The target is a CARD domain-containing protein from Aquificota.

Target sequence: MLRDENLKALAREKFHHFKTLEKKHQELDDIIDKMEKKRVLTPQEEVELEKLKKERLRLRDEMLLLMKKAKEESEK

Starting nanobody (VHH), numbered sequentially along the chain: EVQLVESGGGLVQPGRSLTLSCAASGFTFSYYSVGWYRQAPGKQRELVAAIGIATTNYADSVKGRFTISRDNAKNSIYLQMNSLRPEDTALYYCAARDFGADELYWGQGTQVTVSS

Modelled complex:
Amino acid sequence: MLRDENLKALAREKFHHFKTLEKKHQELDDIIDKMEKKRVLTPQEEVELEKLKKERLRLRDEMLLLMKKAKEESEK
Amino acid sequence: EVQLVESGGGLVQPGRSLTLSCAASGFTFSYYSVGWYRQAPGKQRELVAAIGIATTNYADSVKGRFTISRDNAKNSIYLQMNSLRPEDTALYYCAARDFGADELYWGQGTQVTVSS
């Protein structure tokens, strides 16, 4: 569902904040990728990484909910 | 390229408050962990406070007295320093690091002096 570009486009049209969620999700994904490529993380960085992964998941779930709502509204 | 400019330092009496500011430029601010360090004469530079995306961290000596914040829209970092003590006297540096890097970028520092 999250890879469905047509459904994403529909969600962007129906829900203004969907674009904001996409931007935040992409920023977190970029940051997480950078941190995971480091050879060594400090304990503080490990806590940050864990929390960022949880937030990325929360954003993904919210985006999927809006995409489902957009599909349901388009089918009425 | 990367620039960090501190301001707000000065001479204050013990028990008073001071707010430090840091203006950042030359990088995508939301991709950086940022913080404040301080260095007293003859001592090593030490972390005071750091703020990432989802975390904050304070040195034990400042917990409950200092508050770090960031405003990504203004590319700015702040340190609210309450209940200042003579031992808080130091040159305070703003610092930033890309989350994927080990190297910190440093500002030039702003002097905070707490004295009667």
């Amino acid at each position: 569902m999250l890879r469905d570009e047509n459904l994403k486009a529909l969600a962007r049209e129906k829900f203004h904040h969907f674009k904001t969620l996409e931007k935040k999700h992409q920023e977190l994904d970029d940051i997480i990728d950078k941190m995971e490529k480091k050879r060594v993380l400090t304990p503080q960085e490990e806590v940050e990484l864990e929390k960022l992964k949880k937030e990325r998941l929360r954003l993904r779930d919210e985006m999927l909910l809006l995409m489902k709502k957009a599909k349901e509204e388009s089918e009425k | 390229e990367v620039q960090l400019v501190e301001s707000g330092g000065g001479l204050v009496q013990p028990g008073r408050s001071l707010t430090l500011s840091c203006a950042a430029s030359g990088f995508t601010f939301s991709y950086y962990s940022v913080g404040w360090y301080r260095q007293a004469p003859g001592k090593q530079r030490e972390l005071v406070a750091a703020i990432g995306i989802a975390t904050t961290n304070y040195a034990d000596s400042v917990k409950g007295r200092f508050t770090i914040s960031r405003d990504n829209a203004k590319n700015s970092i702040y340190l609210q320093m309450n209940s200042l003590r003579p031992e808080d006297t130091a040159l305070y540096y703003c610092a930033a690091r890309d989350f994927g890097a080990d190297e910190l970028y440093w500002g030039q520092g702003t002097q905070v002096t707490v004295s009667s």

All structures here were predicted, and the effect of each edit was inferred from those predictions rather than measured.

## Mutant 1: D98->W

D98->W in the nanobody's CDR3 ranked worse than the starting design, which remained the running best. The aspartate had formed a salt bridge with target K34, and with tryptophan the nanobody could not be placed reliably. Losing the charge pair and adding bulk are both plausible causes.

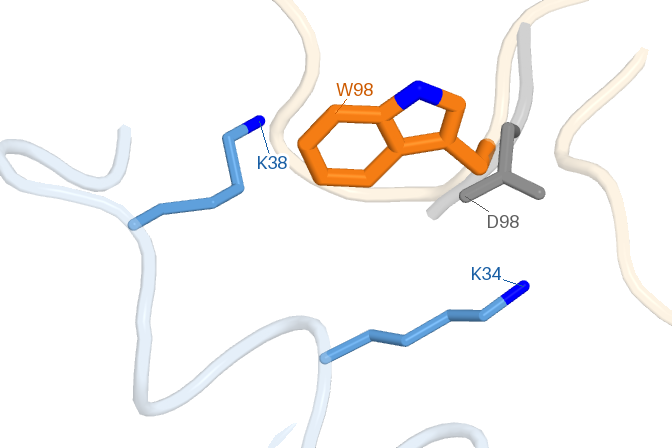
D98->W laid onto the earlier design's pose near target K34 and K38, with the old side chain gray, the new one orange and target residues blue. Only one of the repeated predictions is pictured each time, with dashes for its possible hydrogen bonds; only those that persist from model to model count as bonds in the text.

## Mutant 2: I53->L

I53->L in CDR2 improved predicted binding and was carried forward. Both isomers lay against target L52 and made a backbone hydrogen bond to target E48. Leucine gave up the contact with target I31, and binder D102 came close to the like-charged target E45, so the contacts do not explain the gain.

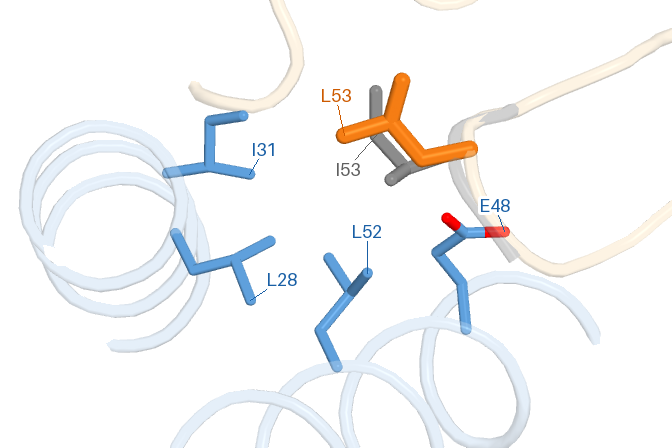
I53->L with target L28, I31, E48 and L52.

## Mutant 3: A54->F

The predicted effect of A54->F in CDR2 was positive, making this the running best. Alanine had rested against target K51, whereas phenylalanine reached target L52 and E55 as well, keeping the backbone hydrogen bond to E48. The ring probably helped by covering more of the helix, where even lysine and glutamate offer nonpolar stems. Binder D102 also no longer sat close to target E45.

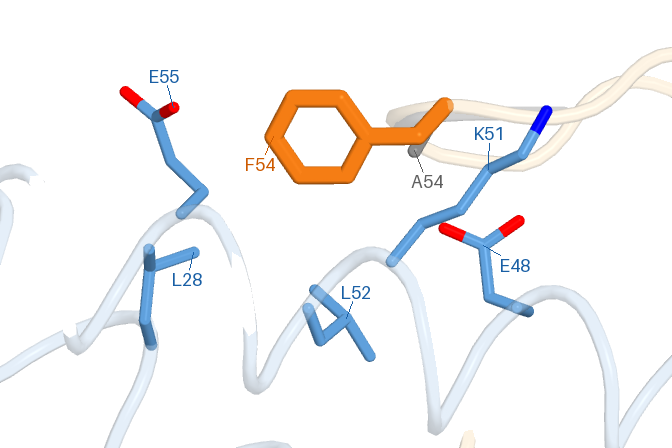
A54->F with target L28, E48, K51, L52 and E55.

## Mutant 4: G52->L

G52->L in CDR2 left predicted binding essentially unchanged and was not kept. Glycine had only grazed target E48, while leucine settled against target E45 and E48. Binder A50 and T55 gained backbone hydrogen bonds to target Q44, and binder F54 gained packing with E48. However, binder F99 lost its packing with E48, and binder D102 its salt bridge to target K38, so gains and losses may have cancelled.

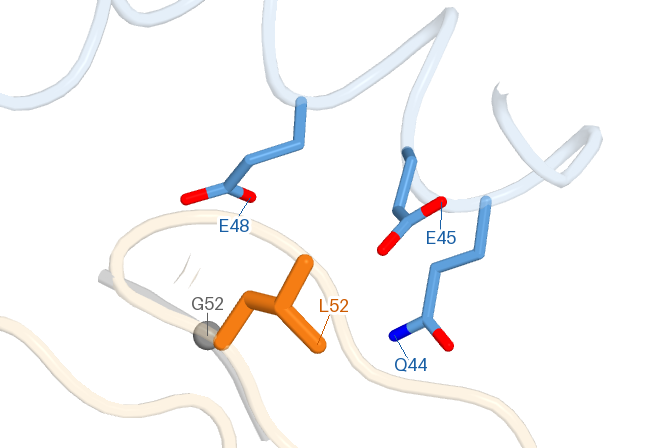
G52->L with target Q44, E45 and E48.

## Mutant 5: F54->V

With F54->V, the nanobody scored far below the running best. Valine kept the backbone hydrogen bond to target E48 and the contacts with target K51 and L52, but fell short of E55. This suggests that the position needed the ring's reach and broad face as well as its hydrophobicity.

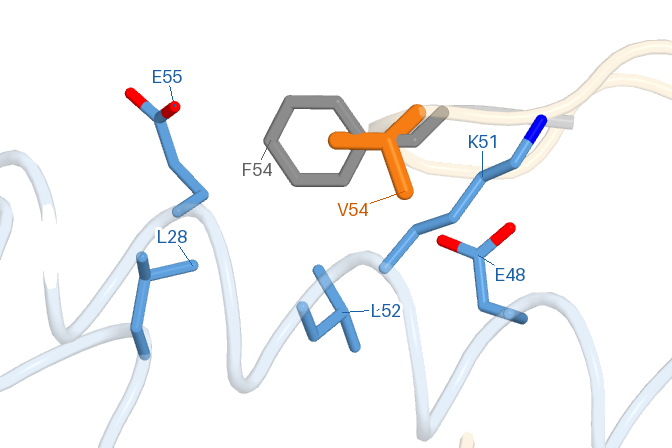
F54->V with target L28, E48, K51, L52 and E55.

## Mutant 6: G52->K

G52->K was predicted to impair binding severely. Glycine had made only a glancing contact with target E48, and the lysine mutant gave no dependable model of the complex. Lysine might seem to suit this acidic patch, but since leucine was tolerated, the trouble may have been fitting a long, charged side chain into a confined space.

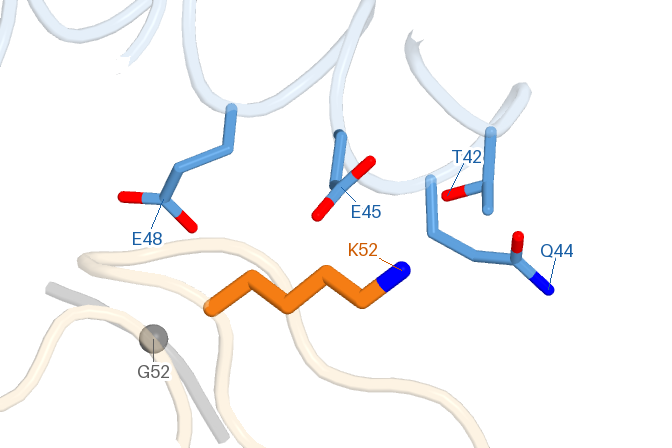
G52->K laid onto the earlier design's pose near target T42, Q44, E45 and E48.

## Mutant 7: Y31->K

Predicted binding was sharply reduced by Y31->K in CDR1. The tyrosine had lain across target E27, D30 and I31 and hydrogen-bonded to D30. Lysine found no lasting contact despite the nearby acids, so a complementary charge was apparently no substitute for the ring and its hydroxyl.

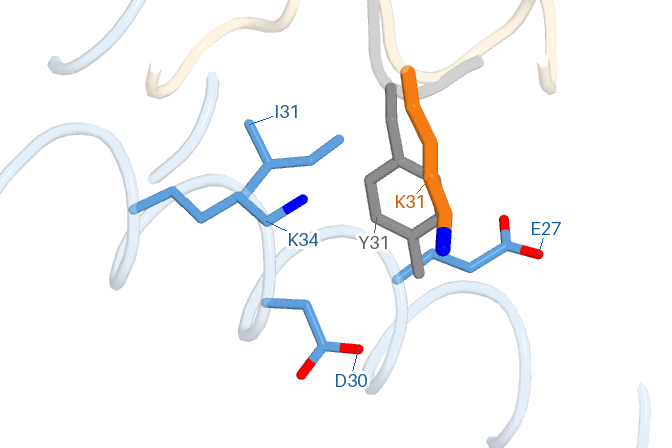
Y31->K with target E27, D30, I31 and K34.

## Mutant 8: F54->R

F54->R ranked far worse than the running best. Arginine kept the contacts with target E48 and L52 and formed a salt bridge with target E55, but lost the packing against K51. Binder Y31 also slipped off target E27. As with valine, partial coverage of this patch seemed insufficient, even with a new charge pair.

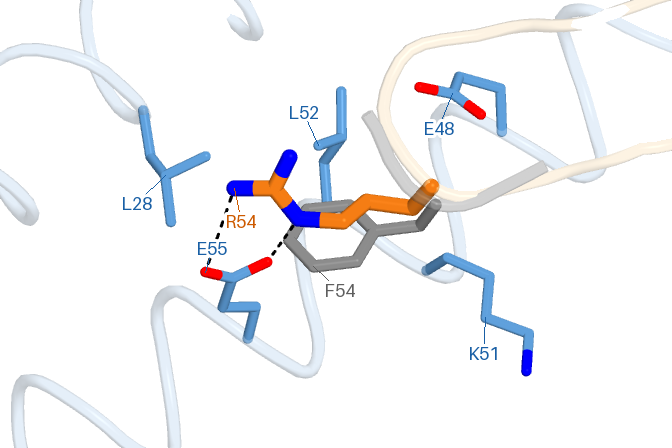
F54->R with target L28, E48, K51, L52 and E55.

## Mutant 9: V34->M

V34->M in CDR1 scored above the running best and took its place. Neither residue made a consistent contact with the target, so the interface offers no direct explanation. Methionine may have altered the nanobody's internal packing beneath the loops.

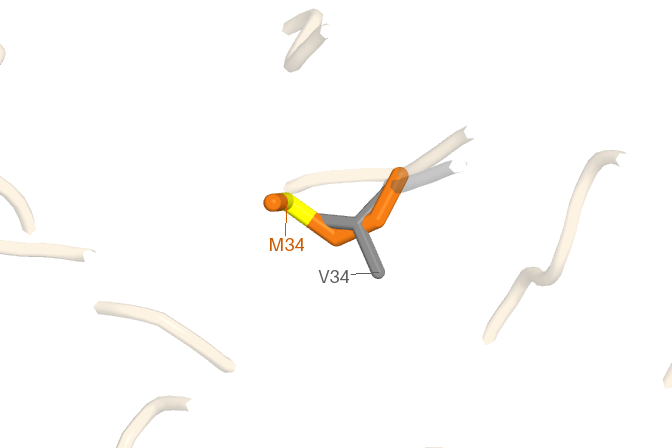
V34->M, with no target residue close enough to be drawn.

## Mutant 10: T56->D + A101->G

The predicted effect of T56->D + A101->G was about neutral, and neither edit was kept. In CDR2, aspartate turned a faint contact with target Q44 into a backbone hydrogen bond, and binder T55 also gained a hydrogen bond to Q44. In CDR3, glycine lost alanine's backbone hydrogen bond to target K38 and only brushed that residue. The edits may have offset each other, but neither was tried alone.

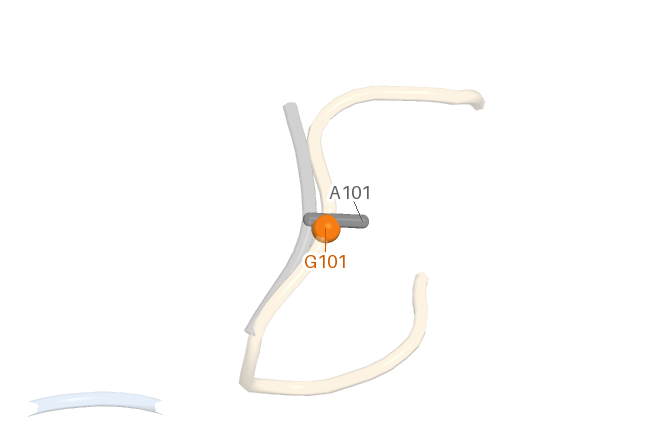
A101->G, with no target residue near enough to be shown.

## Mutant 11: G100->D

G100->D in CDR3 had a strongly negative predicted effect. Glycine had skimmed target K34 and K38, yet putting an acid beside those lysines left the nanobody's placement uncertain. The loop may depend on glycine's small size or on backbone angles that other residues adopt poorly.

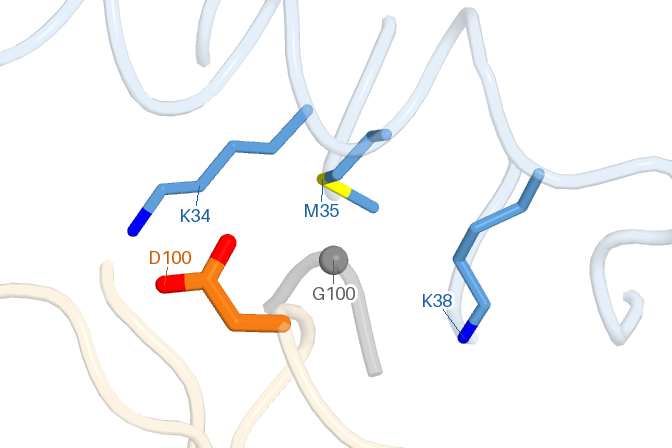
G100->D laid onto the earlier design's pose near target K34, M35 and K38.

## Mutant 12: F99->Y

F99->Y in CDR3 scored below the running best. Tyrosine retained phenylalanine's contacts with target I31, M35 and E48 and added a hydrogen bond to E48. Taking a hydroxyl out of water and into this partly hydrophobic site may have cost more than the bond returned.

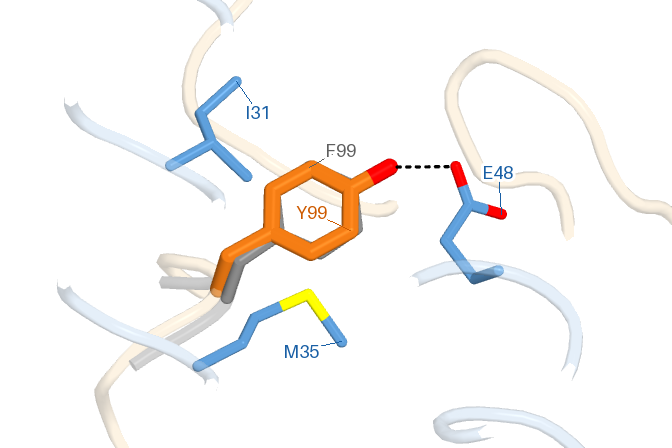
F99->Y with target I31, M35 and E48.

## Mutant 13: F99->L

F99->L greatly reduced predicted binding. Leucine held on to target I31 but lost M35 and E48, and binder A101 lost its backbone hydrogen bond to target K38. The smaller side chain apparently could not span the site.

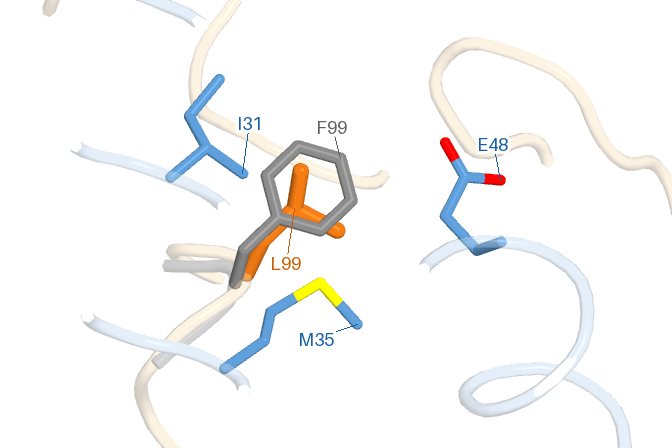
F99->L with target I31, M35 and E48.

## Mutant 14: F99->V

The F99->V mutant ranked far worse, so phenylalanine stayed. Valine sat against target K34 and M35, giving up I31 and E48. Both aliphatic replacements suffered more than tyrosine, which points to a need for an aromatic ring bridging target I31, M35 and E48.

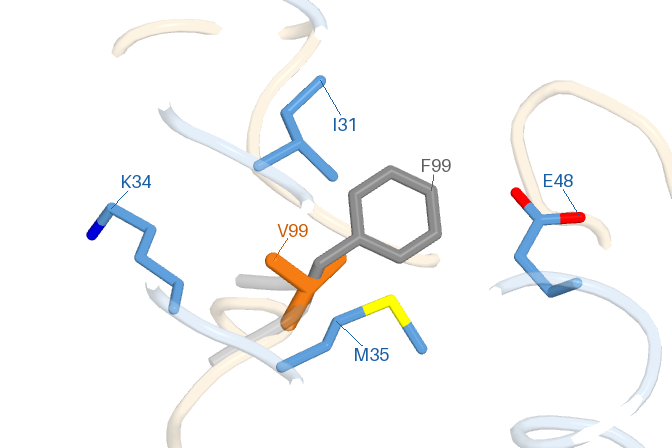
F99->V with target I31, K34, M35 and E48.

## Mutant 15: L53->E

For L53->E, the predicted effect was large and negative. Glutamate kept the backbone hydrogen bond to target E48 and formed a salt bridge with target K24, but abandoned target L52. The charge pair was probably a poor trade for the hydrophobic contact that both isoleucine and leucine had supplied.

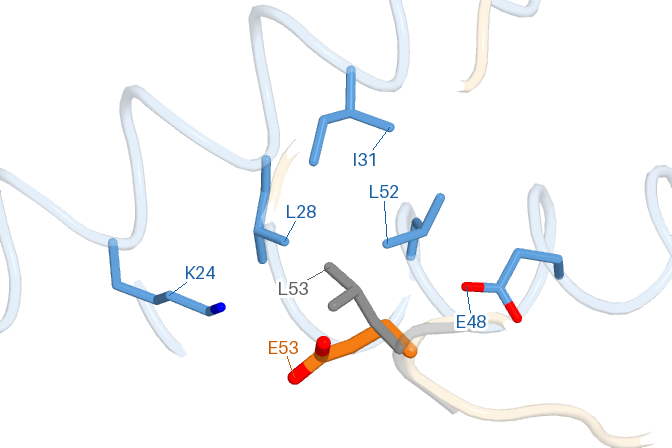
L53->E with target K24, L28, I31, E48 and L52.

## Mutant 16: L53->Y + D102->E

L53->Y + D102->E was predicted to improve binding, and both edits entered the running best. Tyrosine preserved the contacts with target E48 and L52, added packing against target L28 and I31, and hydrogen-bonded to target E27. Binder E102 had no persistent partner, whereas D102 had paired with target K38. Binder T55 gained contact with target K51 and lost its backbone hydrogen bond to E48. The tyrosine's wider footprint is a plausible explanation, but neither edit was isolated, so the credit belongs to the pair.

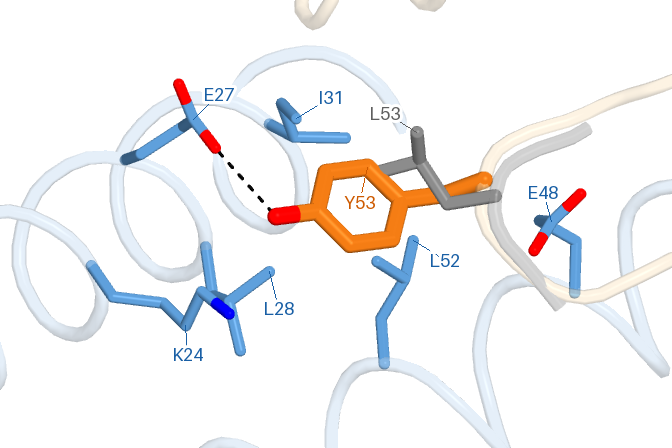
L53->Y with target K24, E27, L28, I31, E48 and L52.

## Mutant 17: G52->K

G52->K, repeated on the updated running best, scored far below it. Glycine still sat just at the edge of target E48, and lysine again produced no trustworthy arrangement of the complex. The intervening edits had evidently not made this position more hospitable to it.

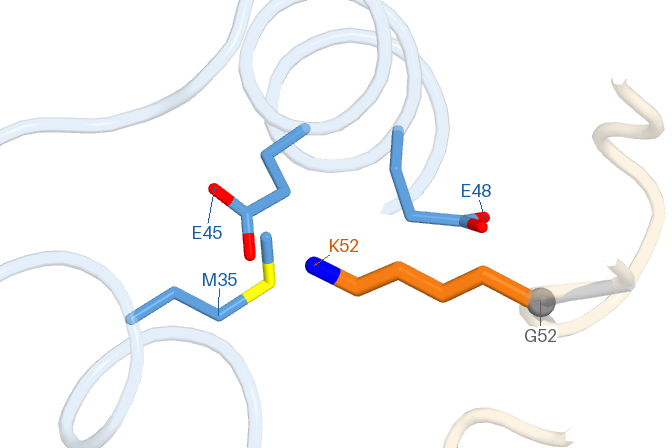
G52->K laid onto the earlier design's pose near target M35, E45 and E48.

## Mutant 18: Y31->E

Y31->E was predicted to impair binding heavily. It removed the ring that had covered target E27, D30 and I31, along with the hydrogen bond to D30, and the complex could no longer be modelled reliably. Repulsion from the target's acids may have contributed, but lysine also fared badly here, so losing tyrosine is the likelier common cause.

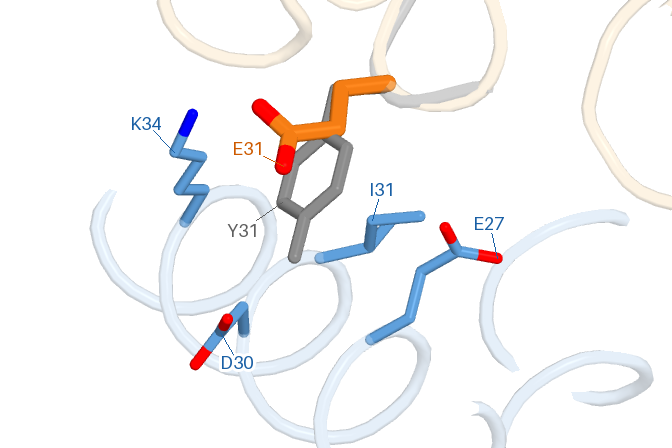
Y31->E laid onto the earlier design's pose near target E27, D30, I31 and K34.

## The overall best and what the target wants

Mutant 16 was the overall best and ranked far better than the start, from which it differed by V34->M + I53->Y + A54->F + D102->E.

Final sequence: EVQLVESGGGLVQPGRSLTLSCAASGFTFSYYSMGWYRQAPGKQRELVAAIGYFTTNYADSVKGRFTISRDNAKNSIYLQMNSLRPEDTALYYCAARDFGAEELYWGQGTQVTVSS

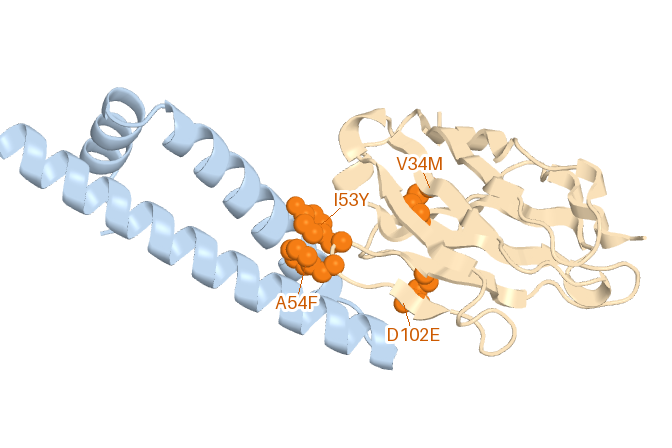
The whole final complex, with the target pale blue, the binder pale orange and the side chains that differ from the start as orange spheres.

The predictions favored aromatic side chains laid against the target's helices. Binder Y31 covered target E27, D30 and I31, binder F54 covered target K51, L52 and E55, and binder F99 bridged target I31, M35 and E48, where phenylalanine outranked even tyrosine. Binder position 53 suited a hydrophobic residue against target L52, with tyrosine ranking best when accompanied by E102.

Polar contacts surrounded these rings in the final model: binder D98 paired with target K34, and binder S30, T55 and A101 hydrogen-bonded to target E27, E48 and K38, respectively. The predictions also favored methionine at binder position 34 and glycine at 100, and accepted glycine or leucine at 52.

They argued against shrinking the rings at binder positions 54 and 99, replacing D98 with tryptophan, or introducing charge at 31, 52, 53, 54 or 100. Although this target surface is rich in charged residues, every charged replacement tried at those positions ranked far worse, even when it formed a salt bridge.